Tuning an antibody against a bacterial ATPase

Target, an ATPase sequence from Alphaproteobacteria: MSDTRIEKTIFINSTPENVWLYLTDKEKLGEWFHPTNVNLSAGKDYQLLGDSGDKICWGRVVEAQAPSRLVYTFTHGHLDGVETTVIWELSPVHDGTLLKLTHEGLANDAVSDPLGMLISHDKGWDDHFGRLREKAAS

Starting antibody Fv, heavy and light variable domains: VH: EVQLVESGGGLVQPGRSLRLSCAASGFTFSKSSMHWVRQAPGKGLEWVSGINHQNKILGYADSVKGRFTISRDNAKNSLYLQMNSLRAEDTALYYCAKKIKHKKHYGGSGFVWGQGTMVTVSS VL: DIQMTQSPSSVSASVGDRVTITCRATQGIRKFLAWYQQKPGKAPKLLIYAADNLESGVPSRFSGSGSGTDFTLTISSLQPEDFATYYCQQYNDFPRTFGGGTKVEIK

Co-folded model of the target and the binder:
């Protein structure tokens, strides 16, 4: 139960180096995911912002090995700081990118509706990936 | 039923210390986020600090940073607030609070509260 | 820190009146807002969570609305037992912050 995780794999018609910019550059992140207050780099704190500038989530970049591996924590303020982990892995595939997402820690016993949290984030990632495929393809 | 019983308040001189306790029952304490909220006489509510089920301190109000320390002991179902270097403006009723869990609402909610313990800091 | 501005600070009303209390955040808090009722000498009691969800056991004359920065608590027909001070609280960010309170007095 507590080890349940979201795992998603998608293909993007762009190089790993370009996809990396869409995962780490604050302007590129805002095109498909959420704006951030900083570019994502190892050891740095970051915030995800909504369209009106409201803080949605925050965390710390644990690893950033361009262009292949990005790991950051993902803290939910309205859930009393429940901390989850997001892992991105990029592999080159036929002039494009195989992008793998792992999101751990969502099914937490302290959350009143762990399945609802899983479903909400699962749907959210699917929606974001639709935009990522479009924006990063070039 | 959820019960939160605060203790440890009293009359103390400025510069002294107090340790508040909150004994919890009627729920799984180790899976719950716990908070301290205070209310000065005749004034509004001020969140002081919180600590979640992962034992992560959720922060402190600016007015108490560096002086107060929140902690929990899951074996004793207890929440604590160590208050050092007390000032007159710390005079308040201190409430223990638990985050309410709602079925099918993962987004969280507000607090259920104890009755509070009074801290008076006066020369 | 997110400041919560609550208005009015007090209101005098008759039984049966509709009472509206507003709460404004200095930054967006989505729908992560709670309303509490506090009677003299008592701990606060949760009325509304997530801006518009009624807590179990709370009379249906209470309702909440809003998202983002502007929120409203409405008592549709004031009753004598509704004499209390009402507080909003955001739980989007830390530190958690409360509005200054609205004291509702029955004429």
């Amino acid at each position: 139960m507590s080890d349940t995780r979201i795992e998603k794999t998608i293909f993007i018609n762009s190089t790993p180096e370009n996809v990396w910019l869409y995962l780490t550059d604050k302007e590129k992140l805002g095109e498909w995911f959420h704006p951030t207050n900083v570019n994502l780099s190892a050891g740095k704190d970051y915030q995800l912002l909504g369209d009106s500038g409201d803080k949605i989530c925050w965390g710390r970049v644990v690893e950033a090995q361009a262009p292949s591996r990005l790991v950051y924590t993902f803290t939910h303020g309205h859930l009393d700081g429940v901390e989850t982990t997001v892992i991105w892995e990029l592999s080159p595939v036929h002039d494009g990118t195989l992008l793998k997402l792992t999101h751990e820690g969502l099914a937490n016993d302290a959350v009143s509706d762990p399945l609802g949290m899983l479903i909400s984030h699962d749907k959210g990632w699917d929606d974001h990936f639709g935009r990522l495929r479009e924006k990063a393809a070039s | 039923e959820v019960q939160l019983v605060e203790s440890g308040g009293g009359l103390v001189q400025p510069g002294r210390s107090l340790r508040l306790s909150c004994a919890a029952s009627g729920f799984t304490f180790s899976k719950s986020s716990m908070h301290w909220v205070r209310q000065a006489p005749g004034k509004g509510l001020e969140w002081v600090s919180g600590i979640n089920h992962q034992n992560k301190i959720l922060g402190y109000a600016d007015s108490v940073k560096g002086r107060f320390t929140i902690s929990r002991d899951n074996a004793k179902n207890s929440l604590y607030l160590q208050m050092n270097s007390l000032r007159a403006e710390d005079t308040a009723l201190y409430y223990c609070a638990k985050k309410i869990k709602h079925k099918k609402h993962y987004g969280g909610s507000g607090f259920v509260w104890g009755q509070g313990t009074m801290v008076t800091v006066s020369s | 820190d997110i400041q919560m501005t609550q208005s009015p600070s007090s209101v005098s009303a008759s039984v049966g009146d509709r009472v509206t209390i507003t709460c404004r955040a200095t930054q967006g808090i989505r729908k992560f807002l709670a309303w509490y009722q506090q009677k003299p000498g008592k701990a606060p009691k949760l009325l509304i969570y997530a801006a518009d969800n009624l807590e179990s056991g709370v009379p249906s004359r209470f309702s909440g609305s809003g998202s983002g920065t502007d929120f409203t608590l409405t008592i549709s027909s004031l009753q004598p037992e509704d004499f209390a001070t009402y507080y909003c609280q955001q739980y989007n960010d830390f530190p958690r912050t409360f509005g200054g309170g609205t004291k509702v007095e029955i004429k």

The site centers on the target's Gly77 to Glu83, where heavy Ser33, His35 and Lys99 and light Arg96 converge on Asp80. The heavy chain also reaches the Asn108 to Asp113 loop and the helix bearing Gly116 and Met117, while the light chain meets Lys55, Ile56 and Trp58. Numbering is sequential along each chain, and residues not marked heavy or light are the target's. Every structure and change in binding here is computed, not measured.

1. The first variant changes heavy histidine 53 to phenylalanine, light arginine 30 to glutamine and light phenylalanine 32 to tyrosine. Heavy His53 hydrogen-bonds to Asn108 and touches Ala110; the light residues meet Ile56 and His78, respectively. True or false: it binds less tightly than the start? Prediction: false, it binds more tightly and becomes the current lead. Heavy Phe53 rests on Val82, Asp109 and Ala110, and both light positions keep their partners, though light Gln30 loses a backbone hydrogen bond. The ring plausibly suits this partly nonpolar patch, but no mutation is isolated.

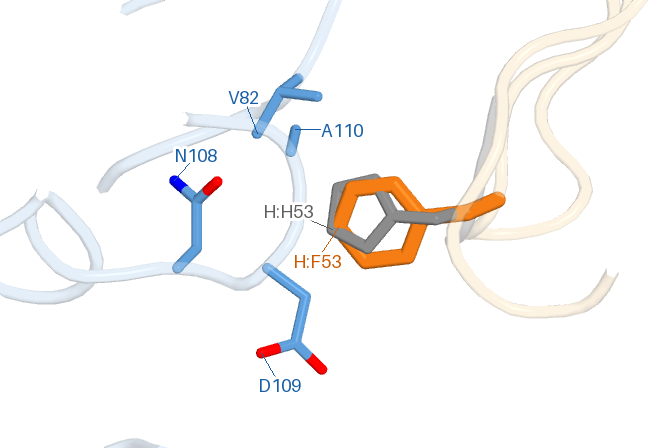
Heavy histidine 53 to phenylalanine near Val82, Asn108 and Ala110, with the old side chain gray, the new orange and target residues blue. Here and below, any dashes link polar atoms that lie close in one sampled model; the discussion ignores those that don't recur across predictions.

2. Heavy lysine 31 to histidine, serine 33 to glutamine and tyrosine 106 to serine alter contacts with Asp109, Asp80 and the Met117 helix, respectively. Does this improve binding? Prediction: no, it is far worse. No reliable pose emerges; crowding at Asp80 and lost helix packing are both possible causes.

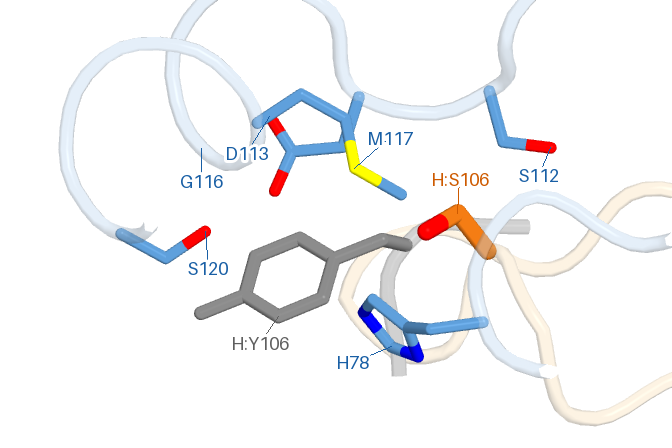
Heavy tyrosine 106 to serine near Gly116, Met117 and Ser120.

3. Heavy His102 bonds to Ser112 through its own backbone, and heavy His105 grazes His78. With heavy histidine 102 to arginine and histidine 105 to serine, does the antibody hold on more tightly? Prediction: seemingly not; its grip stays similar, and the current lead stands. Both contacts persist, suggesting that neither side chain contributes much.

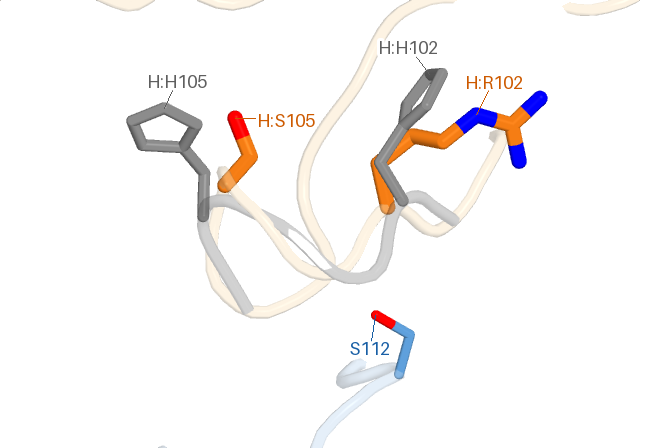
Heavy histidine 102 to arginine and histidine 105 to serine, with Ser112.

4. Heavy Ser109 has no lasting contact, while light Phe94 lies against Trp58 and Asp80. What is the outcome of heavy serine 109 to threonine with light phenylalanine 94 to tyrosine? Prediction: a large reduction in binding, with no dependable pose. The added hydroxyl may fit poorly near Asp80, though the threonine could also be responsible.

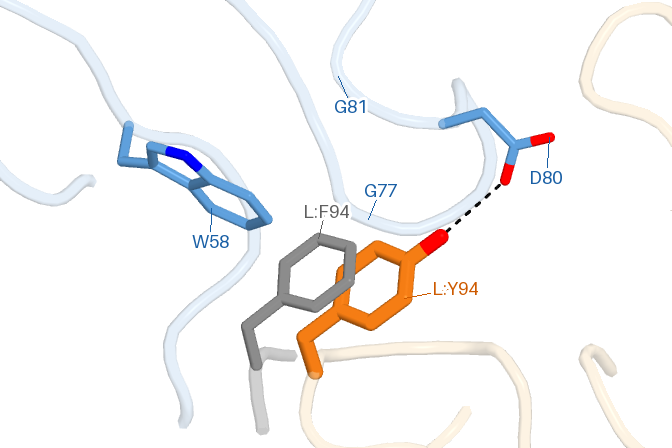
Light phenylalanine 94 to tyrosine near Trp58 and Asp80.

5. Neither heavy Lys104 nor heavy Ser109 touches the target steadily. Are heavy lysine 104 to asparagine and serine 109 to tyrosine likely to strengthen binding? Prediction: yes, and this becomes the current lead. Heavy Tyr109 packs against His78 and Asp80 and hydrogen-bonds to Asp80, although heavy Lys99 loses its salt bridge there. Heavy Asn104 only brushes Asp113, so the tyrosine's reach is the likelier, unproven, explanation.

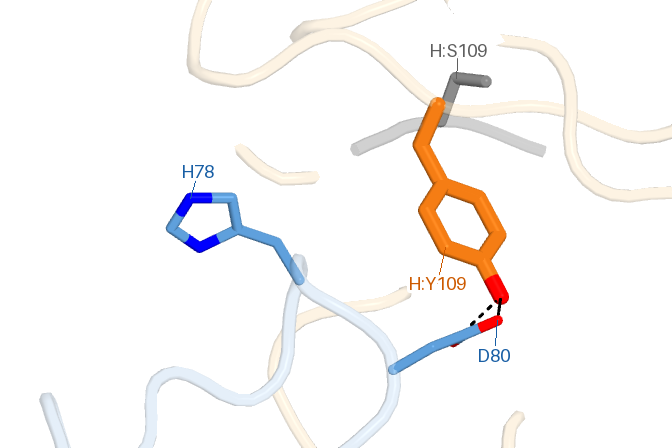
Heavy serine 109 to tyrosine beside His78 and Asp80.

6. Heavy Leu58 and Tyr109 both contact Asp80, and heavy Gly107 skims His78. Should heavy leucine 58 to lysine, glycine 107 to arginine and tyrosine 109 to glutamine bind worse than the current lead? Prediction: yes, far worse, and the pose is uncertain. Added positive charge apparently cannot offset lost packing or possible crowding.

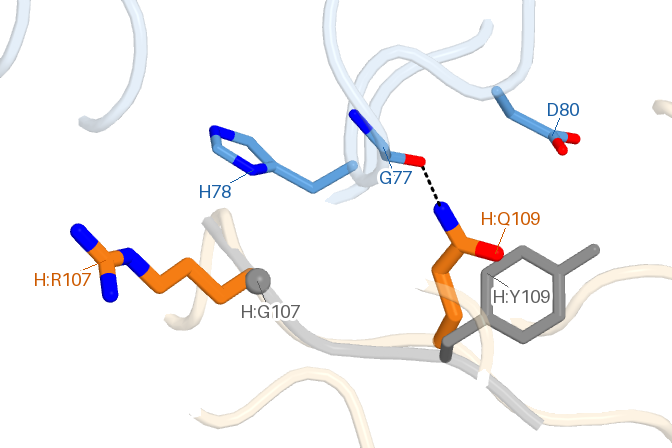
Heavy tyrosine 109 to glutamine and glycine 107 to arginine near His78 and Asp80.

7. Heavy Tyr106 covers Leu79, Gly116 and Met117, while heavy Gly108 grazes Ser112. True or false: heavy tyrosine 106 to asparagine with glycine 108 to proline loosens binding? Prediction: true, greatly. Without a trustworthy pose, lost nonpolar contact and a distorted loop both remain plausible.

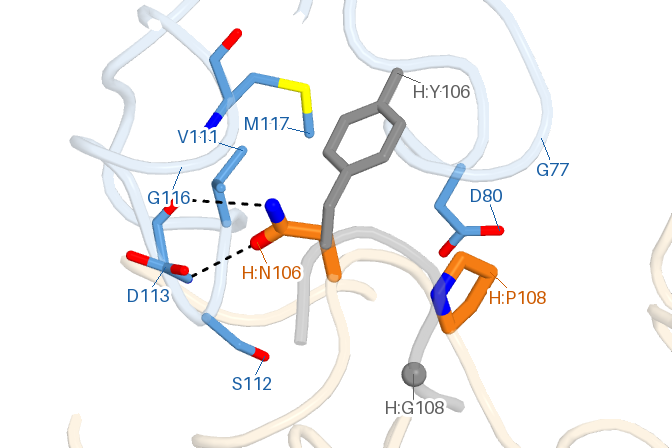
Heavy tyrosine 106 to asparagine and glycine 108 to proline near Ser112, Gly116 and Met117.

8. Heavy Ser33 sits against Asp80 and hydrogen-bonds to it. Does heavy serine 33 to tyrosine improve binding? Prediction: no, it makes binding far worse, leaving no convincing pose. Both residues carry a hydroxyl, so the ring probably overfills a space that suits serine.

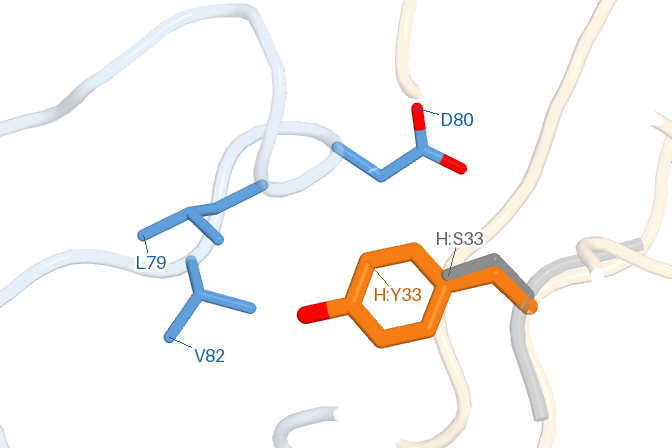
Heavy serine 33 to tyrosine, overlaid on the earlier design's pose, near Leu79, Asp80 and Val82.

9. Heavy Ser33 and light Arg96 both engage Asp80, and light Asp93 pairs with Lys55. Do heavy serine 33 to valine, light aspartate 93 to serine and light arginine 96 to tyrosine tighten the hold? Prediction: seemingly not; the grip loosens sharply and no pose is reliable. Removing the side chains behind two salt bridges and the serine's hydrogen bond likely costs too much.

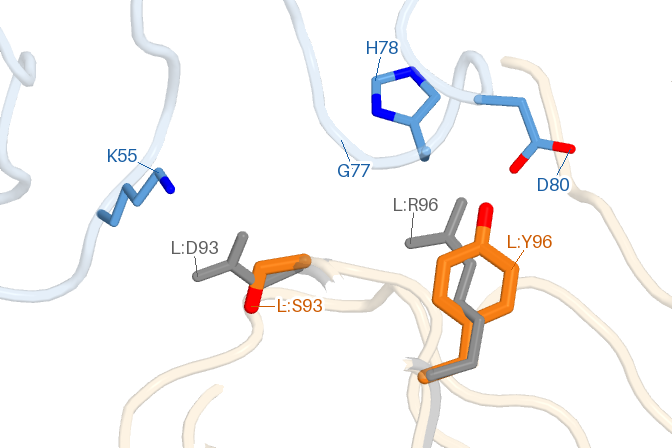
Light arginine 96 to tyrosine and aspartate 93 to serine, overlaid on the earlier design's pose, near Lys55 and Asp80.

10. Heavy Lys101 leans on Ala110 and Ser112, and light Asn92 hydrogen-bonds to the Lys55 backbone. What follows from heavy lysine 101 to arginine with light asparagine 92 to aspartate? Prediction: a reduction in binding. Heavy Arg101 trades packing for backbone bonds to Asp109 and Val111. Light Asp92 loses its hydrogen bond and sits near Asp54, where like charges probably repel.

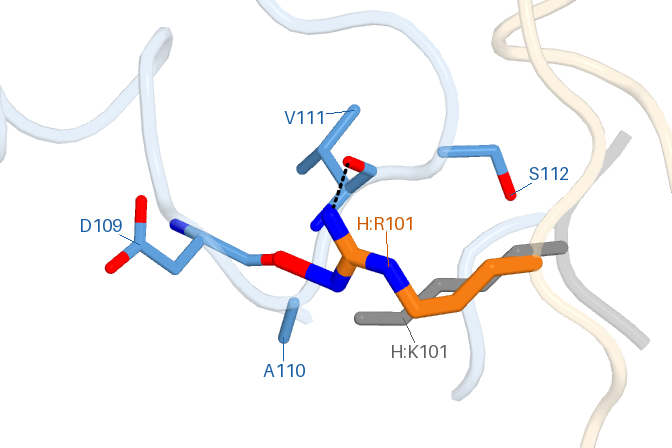
Heavy lysine 101 to arginine beside Asp109 through Ser112.

11. Heavy Asn52 hydrogen-bonds to the Asp80 backbone, and heavy Tyr106 rests on Leu79, Gly116 and Met117. Are heavy asparagine 52 to aspartate and tyrosine 106 to arginine likely to strengthen binding? Prediction: no, they weaken it greatly, and the pose is unresolved. An acid beside Asp80 or a charge on the nonpolar patch could be the cause.

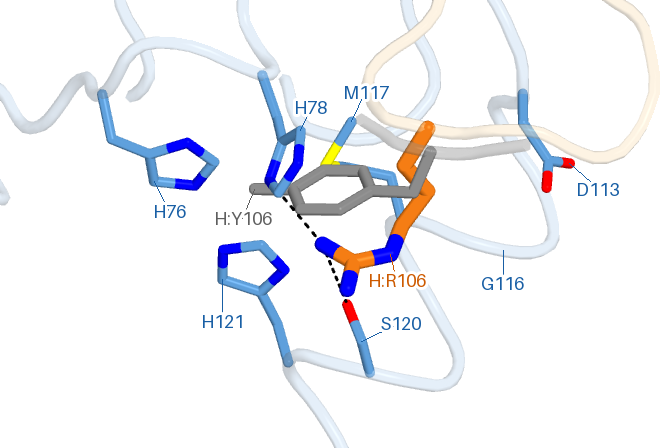
Heavy tyrosine 106 to arginine near His78, Asp113 and Met117.

12. Light Tyr32 lies against His78. Should light tyrosine 32 to glutamate bind worse than the current lead? Prediction: yes, far worse, with no credible pose. Glutamate presumably cannot replace the flat surface that phenylalanine or tyrosine offers the histidine ring.

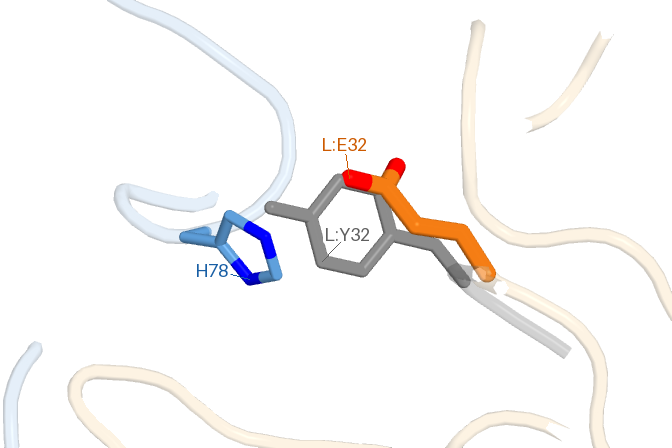
Light tyrosine 32 to glutamate beside His78.

13. Heavy tyrosine 106 to proline, light glutamine 30 to asparagine and light phenylalanine 94 to leucine alter contacts with the Leu79 and Met117 patch, Ile56 and Asp80, respectively. True or false: this variant binds less tightly? Prediction: true. Heavy Pro106 meets Asp113, Gly116 and Met117 and forms a backbone bond to His78. Light Asn30 and Leu94 merely brush Asp54 and Trp58, so their lost packing may explain the decline.

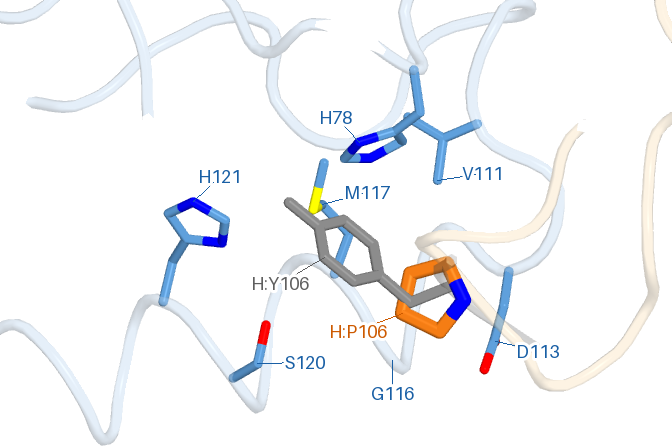
Heavy tyrosine 106 to proline near His78, Asp113, Gly116 and Met117.

14. Heavy Phe53 covers Val82 and Ala110, and heavy Lys56 forms a salt bridge with Glu83. Do heavy phenylalanine 53 to valine and lysine 56 to asparagine improve binding? Prediction: no, they make it worse. The valine reaches only Ala110 and the asparagine hardly meets Glu83; both seem too short, and the charge pair is gone.

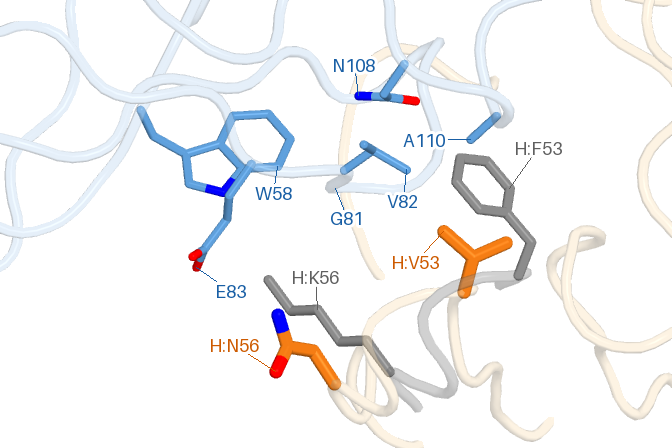
Heavy phenylalanine 53 to valine and lysine 56 to asparagine near Val82, Glu83 and Ala110.

15. Heavy Leu58, heavy Tyr109 and light Tyr32 together pack around Asp80 and His78. Do heavy leucine 58 to lysine, heavy tyrosine 109 to lysine and light tyrosine 32 to leucine give a firmer hold? Prediction: seemingly not; the grip is far weaker and the pose unreliable. As in variant 6, charge appears a poor substitute for shape.

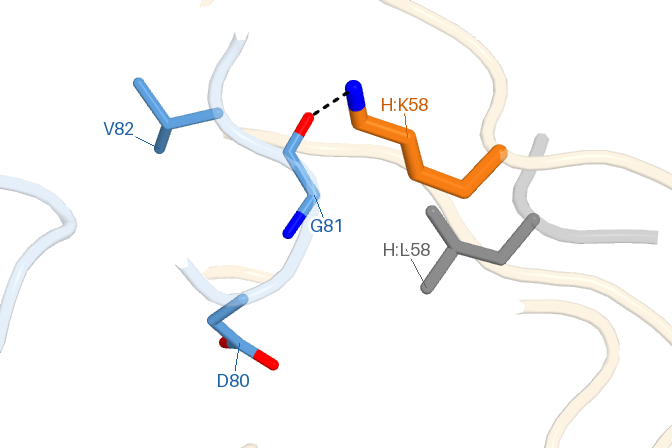
Heavy leucine 58 to lysine near Asp80, Gly81 and Val82.

16. Heavy Tyr106 still packs against Leu79, Gly116 and Met117. What is the outcome of heavy tyrosine 106 to proline alone? Prediction: an improvement, making it the current lead. Proline keeps the helix contacts, adds Asp113 and hydrogen-bonds through its backbone to His78, perhaps by stiffening the loop in a useful shape. This points to the light mutations as the cost in variant 13.

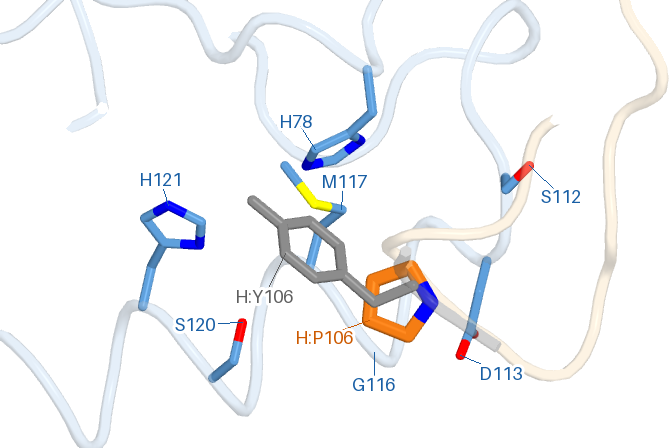
Heavy tyrosine 106 to proline beside His78, Asp113, Gly116 and Met117.

Variant 16 is the best overall, with a confidently modelled interface and far better predicted binding than the start. It carries heavy Phe53, Asn104, Pro106 and Tyr109 and light Gln30 and Tyr32.

Final sequence: VH: EVQLVESGGGLVQPGRSLRLSCAASGFTFSKSSMHWVRQAPGKGLEWVSGINFQNKILGYADSVKGRFTISRDNAKNSLYLQMNSLRAEDTALYYCAKKIKHKNHPGGYGFVWGQGTMVTVSS VL: DIQMTQSPSSVSASVGDRVTITCRATQGIQKYLAWYQQKPGKAPKLLIYAADNLESGVPSRFSGSGSGTDFTLTISSLQPEDFATYYCQQYNDFPRTFGGGTKVEIK

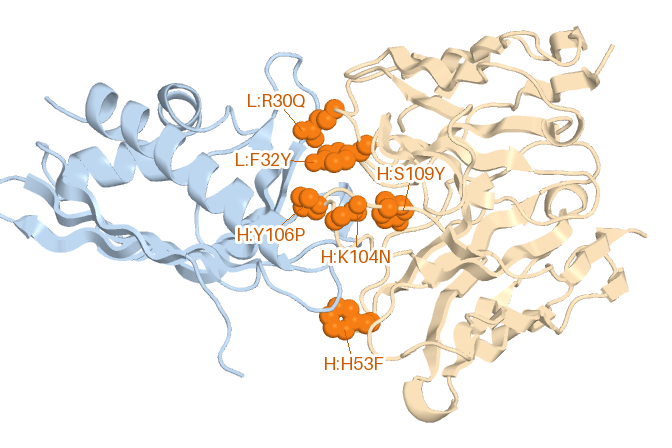
The final complex, target pale blue and binder pale orange, with side chains that differ from the start as orange spheres.

The predictions favor surrounding Asp80 closely, with small heavy Ser33, hydrogen-bonding heavy His35, Asn52 and Tyr109, positive light Arg96, and packing from heavy Leu58 and light Phe94. His78 suits aromatic neighbors, notably light Tyr32. The nonpolar patches suit a large ring at heavy 53, against Val82 and Ala110, and proline at heavy 106, against Gly116 and Met117. At the edges, the favored designs keep heavy Lys56 with Glu83 and light Asp93 with Lys55, while heavy 102 and 105 appear tolerant.

Bulk at heavy 33 and glutamate at light 32 are each disfavored on their own. Less certainly, since the mutations came in groups, the predictions argue against acids near Asp54 or Asp80, shortening side chains that just reach the target, and trading packing for positive charge.